Researcher: The target is a bacterial acyltransferase: MKCATGGGRRAGKDVYKTIHIKEKCWIGAEVLILPGVTIGKGCVVAAGAIVTTDVEENTMVAGVPARIIKRLPVL

The starting antibody Fv is: VH: EVKLQQSGAELARPGTSVKLSCKASGYTPEYYYDQWIKQRPGQGLEWIGAVVPEANRIRFSQKFKGKATLTADKSSSTAYMQLSSLSSEDSAVYFCARLDLPTDPADTKLREYWGQGTSVTVSA VL: DIVMTQSQKFMSTSIGDRVSITCKASQNIGSNLAWYQQKPGQSPKLLIYSASTRNTGVPDRFIGSESGTDFTLTISNMQSEDLADYFCQQHFNSVFAFGAGTKLELK

Modelled complex:
């Protein structure tokens, strides 16, 4: 999107990204998920985290920016 | 090279307000986390609050709710903090710091930048 | 708010020694812990993030470690330029918090 336009950034109002949260996720209170991020199936996002990149399925993440805390069992 | 330039020293009377600024120069990512930190003379660091300007997301530590107001101008890459109802307890150096919030998964380094600090003196 | 406790306000050390500064979180924060160094009249400098990852340009003698909610900054082979204040800071949630700091002094 904006990163593909070279050295300058252009924040066009008509450029939109979506957030995708797959099934069986737990999203804590006051989480911020940036546009364009996908949260994989079966993830846990700890309260107060800021998620800036995709989260692989069956993963717990926390922090600012969010990082992997541990892998979770596949259900 | 990212640099944070903070506004000049403030000398204020009790009961008034001051507005501090923190301007970033150099590369600015789409998402970043601009923080404010207080340090009284000879004391430790106290985290005040932060803003994610693109998301209009503001958070404060409990101690500073009602004392500080945070705003930002994303177009100029400038963060602002207003301190209200000033007292001698507000005399301190105030730092701004920026944490990049990169959306590229290949970008794994933590990038954080600090301003030089702004001294606020509230005359008794 | 998460509280970070640095129980020792001062620590005496000698050049060449191994010194450890501790910090305890009031709850589980995973590895979301940073260490900062601050010298008089300067802005804080990020040393360690994610509990054990050294920031760019930080010498190998600075080692971060963790056990549960206890975090340790170890300085091996202490140098004169390492005399400073050291602060831990949690980055687990979007309301950050610093410990009160630990000042390293010469014996």
């Amino acid at each position: 999107m904006k990163c593909a336009t070279g050295g300058g950034r252009r924040a066009g109002k008509d450029v939109y990204k979506t957030i995708h949260i797959k099934e069986k996720c737990w999203i804590g209170a006051e989480v911020l998920i940036l546009p364009g991020v996908t949260i994989g199936k079966g993830c846990v996002v700890a309260a107060g985290a800021i998620v800036t990149t995709d989260v692989e399925e069956n993963t717990m993440v926390a922090g600012v920016p969010a990082r992997i805390i541990k892998r979770l069992p596949v259900l | 090279e990212v640099k944070l330039q903070q506004s000049g020293a403030e000398l204020a009377r009790p009961g008034t307000s001051v507005k501090l600024s923190c301007k970033a120069s150099g590369y600015t990512p789409e998402y970043y986390y601009d923080q404010w930190i207080k340090q009284r003379p000879g004391q430790g660091l106290e985290w005040i609050g932060a803003v994610v300007p693109e998301a209009n997301r503001i958070r404060f530590s409990q101690k500073f709710k009602g004392k500080a107001t945070l705003t930002a101008d994303k177009s100029s890459s400038t963060a602002y903090m207003q301190l209200s109802s000033l007292s001698s307890e507000d005399s301190a150096v105030y730092f701004c710091a920026r944490l990049d919030l990169p959306t590229d998964p290949a970008d794994t380094k933590l990038r954080e930048y600090w301003g030089q600090g702004t001294s606020v003196t509230v005359s008794a | 708010d998460i509280v970070m406790t640095q129980s020792q306000k001062f620590m005496s050390t000698s050049i060449g020694d191994r010194v450890s500064i501790t910090c305890k979180a009031s709850q589980n924060i995973g590895s979301n812990l940073a260490w900062y160094q601050q010298k008089p009249g300067q802005s804080p400098k990020l040393l360690i993030y994610s509990a054990s990852t050294r920031n760019t340009g930080v010498p190998d003698r600075f080692i971060g470690s963790e056990s549960g909610t206890d975090f340790t900054l170890t300085i091996s082979n202490m140098q004169s330029e390492d005399l400073a204040d050291y602060f831990c800071q949690q980055h687990f949630n979007s309301v950050f918090a610093f410990g009160a700091g630990t000042k390293l002094e010469l014996k």

How does it sit?

Modeller: All structures and outcomes here are computed, and none rests on a binding measurement. H: and L: mark the heavy and light chains, each numbered sequentially; target residues have no prefix.

In CDR-H1, H:Y31 lies against L34 and P35, and H:Y33 against I50. CDR-H2 covers L32, with H:R57 and H:R59 making polar contacts to E30. In CDR-H3, H:L101 rests on I50 and T52. CDR-L3 forms backbone hydrogen bonds with G48, G63 and V64. This design is our first reference.

Researcher: What does H:P105->S + L:F96->Y do?

Modeller: It is predicted to diminish binding. The CDR-H3 serine still meets T53, and the CDR-L3 tyrosine still meets V64, so the contacts do not explain the decline.

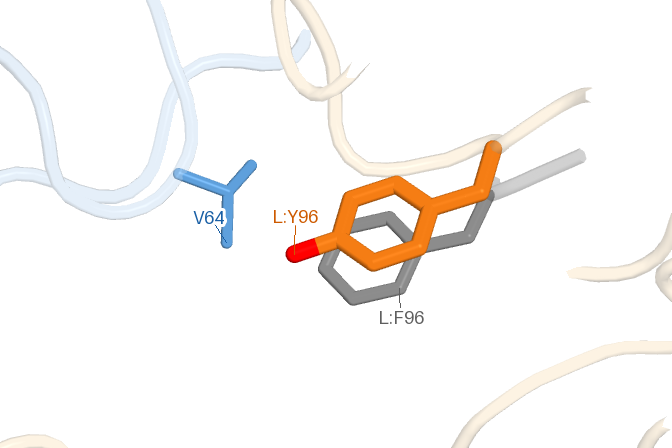
L:F96->Y beside V64, with the old side chain gray, the new one orange and the target blue. In every panel, a dashed line is a polar contact in that particular model; the discussion ignores those that don't recur across predictions.

Researcher: And L:S94->P + L:F96->P, both in CDR-L3?

Modeller: Predicted affinity decreases. L:P94 touches A47 and G48 but loses serine's backbone hydrogen bond to G48, and L:P96 lets go of V64. H:R59 also trades its E30 salt bridge for bonds to the target backbone. Proline has no amide hydrogen and restricts the backbone, which may suit this loop poorly.

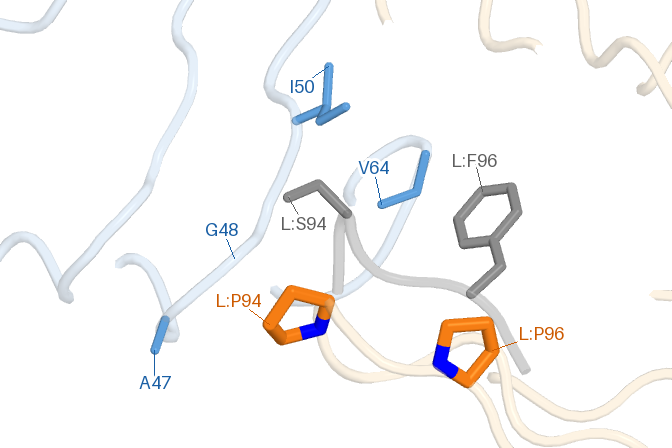
L:S94->P + L:F96->P with target A47, G48, I50 and V64.

Researcher: How about H:T103->S + L:F92->L?

Modeller: The pair is inferior by the score. H:103 only grazes the target either way. Leucine at L:92 keeps the backbone bond to G63 but gives up the ring's packing against A46 and A62. Either mutation could be responsible.

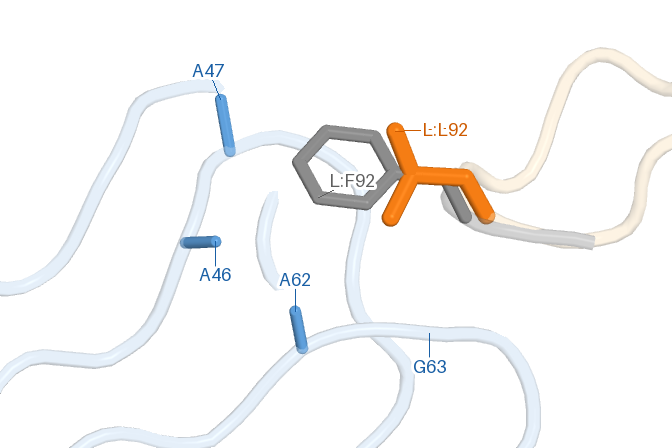
L:F92->L with target A46, A47, A62 and G63.

Researcher: What comes of H:T28->E + H:P29->W in CDR-H1?

Modeller: It is strongly disfavored by the calculation. Neither original residue holds a steady contact, and the variant cannot be placed reliably on the target. Replacing proline with bulky tryptophan might disturb the loop, but that is conjecture.

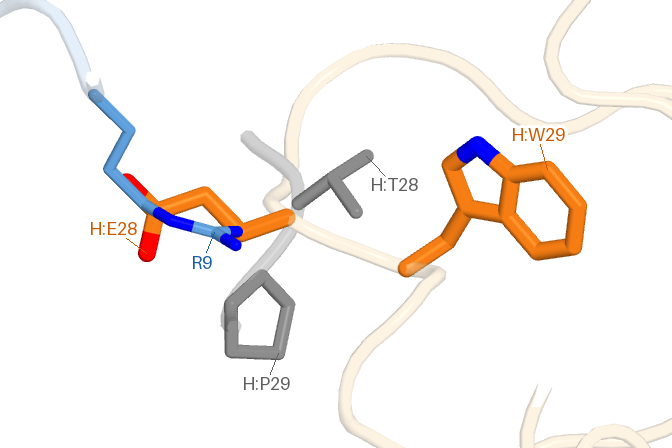
H:T28->E + H:P29->W overlaid on the reference pose, with target R9.

Researcher: And H:P102->I + L:N32->T?

Modeller: Predicted affinity is about unchanged, so the reference stays. H:102 bonds to T52 through its backbone, which isoleucine also does. In CDR-L1, threonine skims A62, G63 and I69 just as asparagine does.

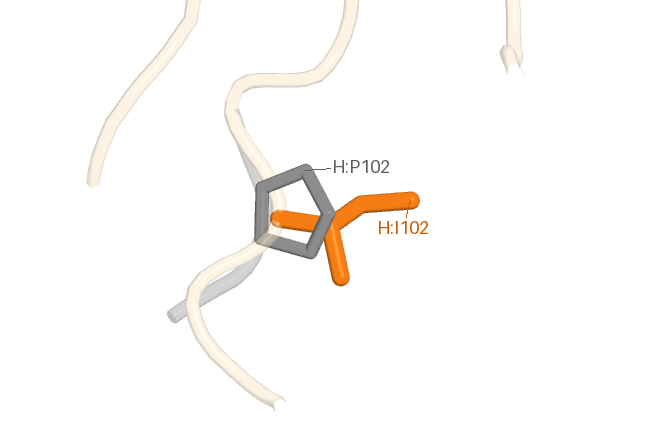
H:P102->I, with no target residue near enough to draw.

Researcher: What about H:L110->Y + L:G30->F?

Modeller: This step is predicted to boost binding and becomes the reference. In CDR-H3, tyrosine reaches P65, where leucine has no stable contact. In CDR-L1, glycine only brushes I69, whereas phenylalanine lies against both M60 and I69. Elsewhere, H:R57 gains a salt bridge to E30 and H:L101 reaches P65. Both rings plausibly help by covering nonpolar surface, though their shares cannot be separated.

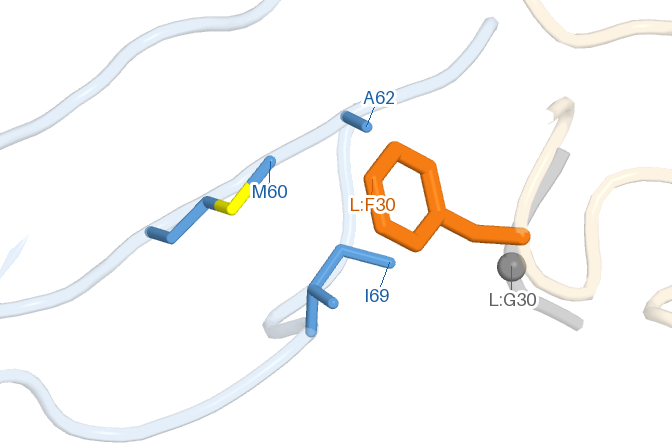
L:G30->F with target M60, A62 and I69.

Researcher: How does H:D100->T + L:F96->I fare?

Modeller: It is expected to be a weaker binder. H:100 loses only a glancing contact with P65. Isoleucine at L:96 fails to hold V64, and L:H91 loses a hydrogen bond to that residue's backbone. Tyrosine, proline and isoleucine at L:96 all appear in disfavored pairs, suggesting that phenylalanine fits particularly well.

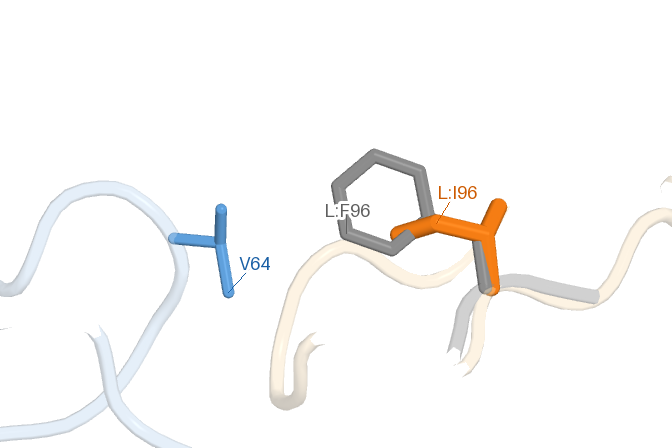
L:F96->I beside target V64.

Researcher: And H:A55->M + H:Y110->N?

Modeller: It is about level by the score and is not kept. Methionine extends the CDR-H2 contact from L32 to L34 and P35. Asparagine exchanges packing on P65 for a hydrogen bond to R67, while H:L101 leaves P65 and L:H91 loses a bond to V64. Gains and losses may cancel.

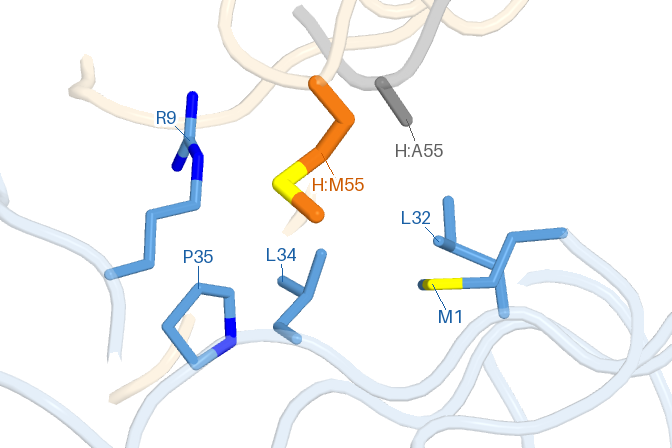
H:A55->M with target residues including L32, L34 and P35.

Researcher: What happens with H:Y31->W + L:F92->N?

Modeller: The calculation shows no clear preference, and the reference stands. Tryptophan covers L34 and P35 as tyrosine does. Asparagine at L:92 loses the packing on A46 and A62 and the G63 bond. Either that ring is dispensable, or tryptophan and a new contact between L:F30 and A62 compensate.

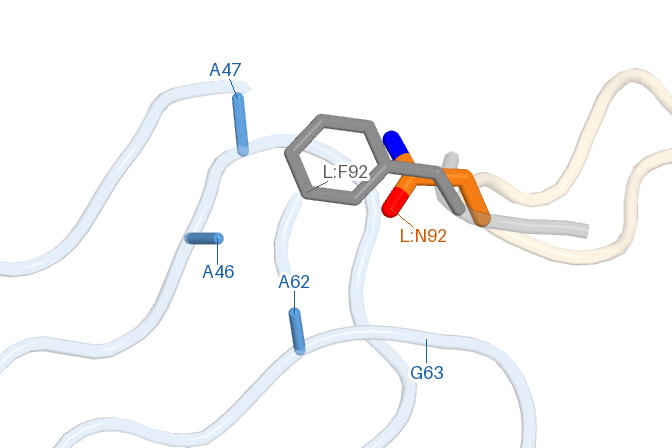
L:F92->N with target A46, A47, A62 and G63.

Researcher: And H:D100->G + H:D107->N in CDR-H3?

Modeller: Predicted binding hardly moves, and neither is carried forward. The aspartates lose faint contacts with P65 and R67, respectively, so their charges seem to matter little. H:P102 takes over from H:L101 against P65, and the H:T108 backbone bonds to R67.

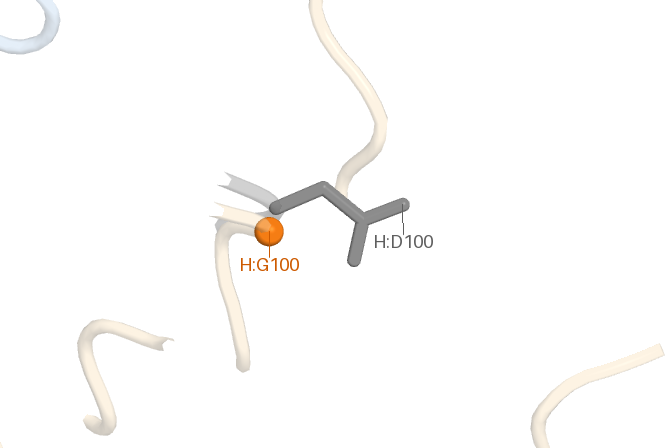
H:D100->G, with no target residue near enough to draw.

Researcher: What does H:Y31->N + H:L101->V give?

Modeller: Predicted affinity decreases sharply. Asparagine keeps L34 but loses P35; valine keeps T52 but loses I50 and P65. The backbone bond from L:F92 to G63 also goes. The smaller side chains probably leave hydrophobic surface uncovered.

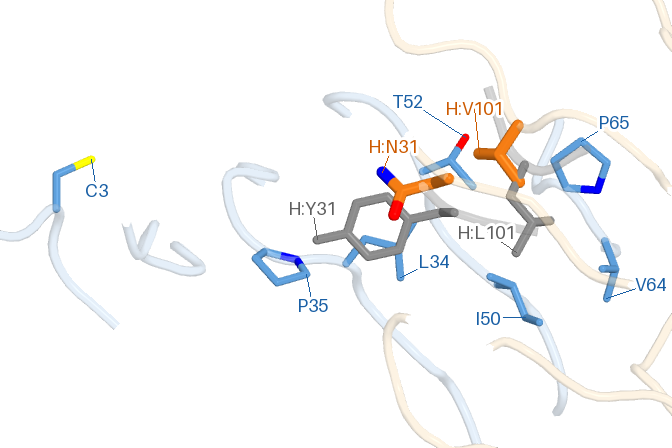
H:Y31->N + H:L101->V with target residues including L34, P35, I50, T52 and P65.

Researcher: And H:L101->Q + H:T103->Y?

Modeller: That is far inferior by the score. Glutamine, like valine, retains only T52. Tyrosine reaches P35, but the bond from H:P102 to T52 and the H:R57 salt bridge disappear. Both steps altering H:L101 fall steeply, which suggests its nonpolar reach matters, although neither isolates it.

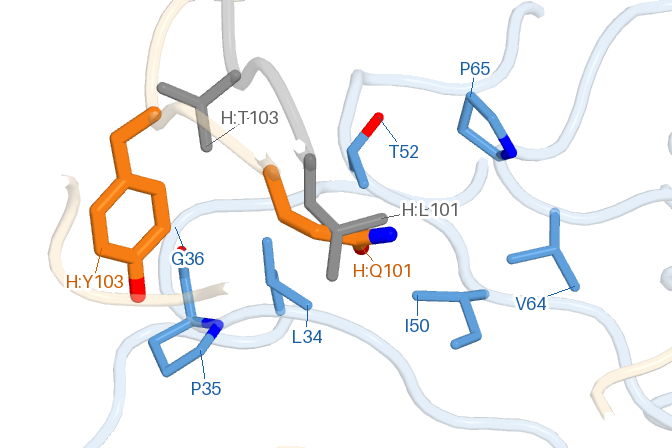
H:L101->Q + H:T103->Y with target residues including P35, I50, T52 and P65.

Researcher: How about H:L99->Q + H:P102->L in CDR-H3?

Modeller: It is disfavored by the calculation. H:102 again keeps its backbone bond to T52, while glutamine at H:99 merely grazes V64, which leucine rests against. The H:R57 salt bridge is lost too. A polar amide may be a poor partner for that valine.

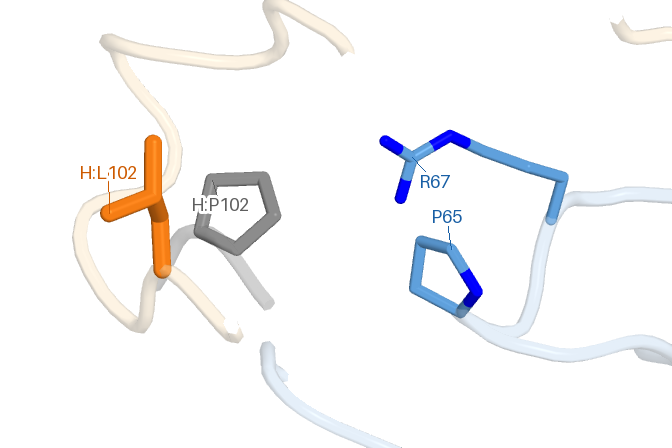
H:P102->L with target P65 and R67.

Researcher: And H:R57->F + L:N32->F?

Modeller: Predicted affinity increases, making this the reference. H:F57 gives up arginine's salt bridge and hydrogen bond to E30 but spans L32 and I50, while H:R59 picks up a bond to the E30 backbone. L:F32 turns a light touch into packing against A62, G63, R67 and I69. This added coverage appears to outweigh the losses, which include H:L99 on V64, H:L101 on P65 and L:F30 on M60.

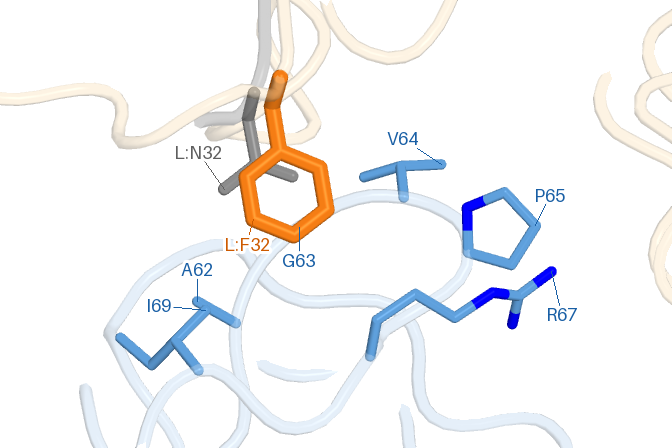
L:N32->F with target residues including A62, G63, R67 and I69.

Researcher: What about H:F57->Y + L:F32->N?

Modeller: It is expected to bind about equally well, so the reference holds. Tyrosine keeps L32 and I50 and bonds to the E30 backbone in place of H:R59. Restoring asparagine loosens the L:32 contacts, though L:F30 regains M60. With tyrosine at H:57, a ring at L:32 thus seems optional.

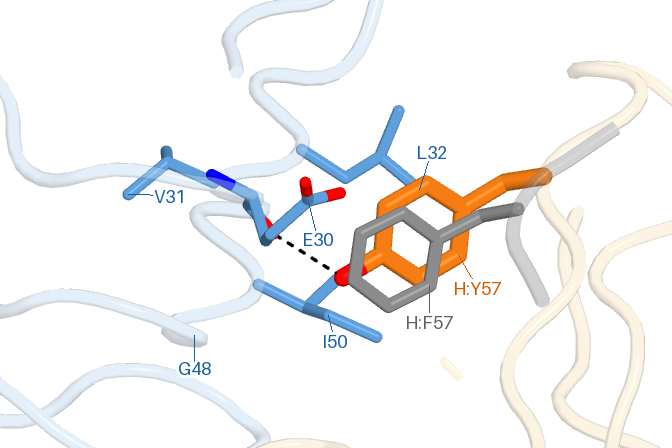
H:F57->Y with target E30, V31, L32, G48 and I50.

Researcher: Which design is best overall?

Modeller: The one carrying H:R57->F + H:L110->Y + L:G30->F + L:N32->F. It is far superior to the start by the score, and its interface is predicted with confidence: VH: EVKLQQSGAELARPGTSVKLSCKASGYTPEYYYDQWIKQRPGQGLEWIGAVVPEANFIRFSQKFKGKATLTADKSSSTAYMQLSSLSSEDSAVYFCARLDLPTDPADTKYREYWGQGTSVTVSA VL: DIVMTQSQKFMSTSIGDRVSITCKASQNIFSFLAWYQQKPGQSPKLLIYSASTRNTGVPDRFIGSESGTDFTLTISNMQSEDLADYFCQQHFNSVFAFGAGTKLELK

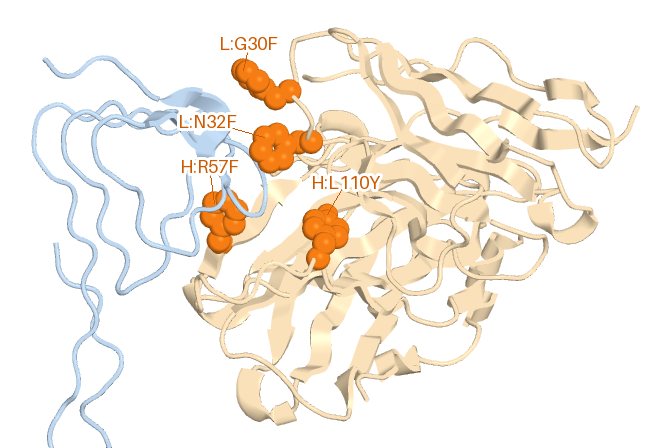
The final complex, with the target pale blue, the binder pale orange and the side chains that differ from the start as orange spheres.

Researcher: What does this target want from a binder?

Modeller: The predictions favor broad nonpolar coverage of a site made mostly of loops. That means a large aromatic at H:31 over L34 and P35, phenylalanine or tyrosine at H:57 over L32 and I50, leucine at H:101 against I50 and T52, and phenylalanine at L:96 on V64. Rings in CDR-L1 near I69 and at H:110 on P65 extend the coverage, though asparagine at L:32 or H:110 is tolerated alongside another mutation. The favored design also keeps H:R59 beside E30, a salt bridge from H:E30 to K17, and backbone bonds to G48, T52, G63 and V64.

The predictions argue against prolines at L:94 and L:96, shorter or polar replacements for H:L101, and H:T28->E + H:P29->W. Because the mutations come in pairs, preferences at single positions remain inferences.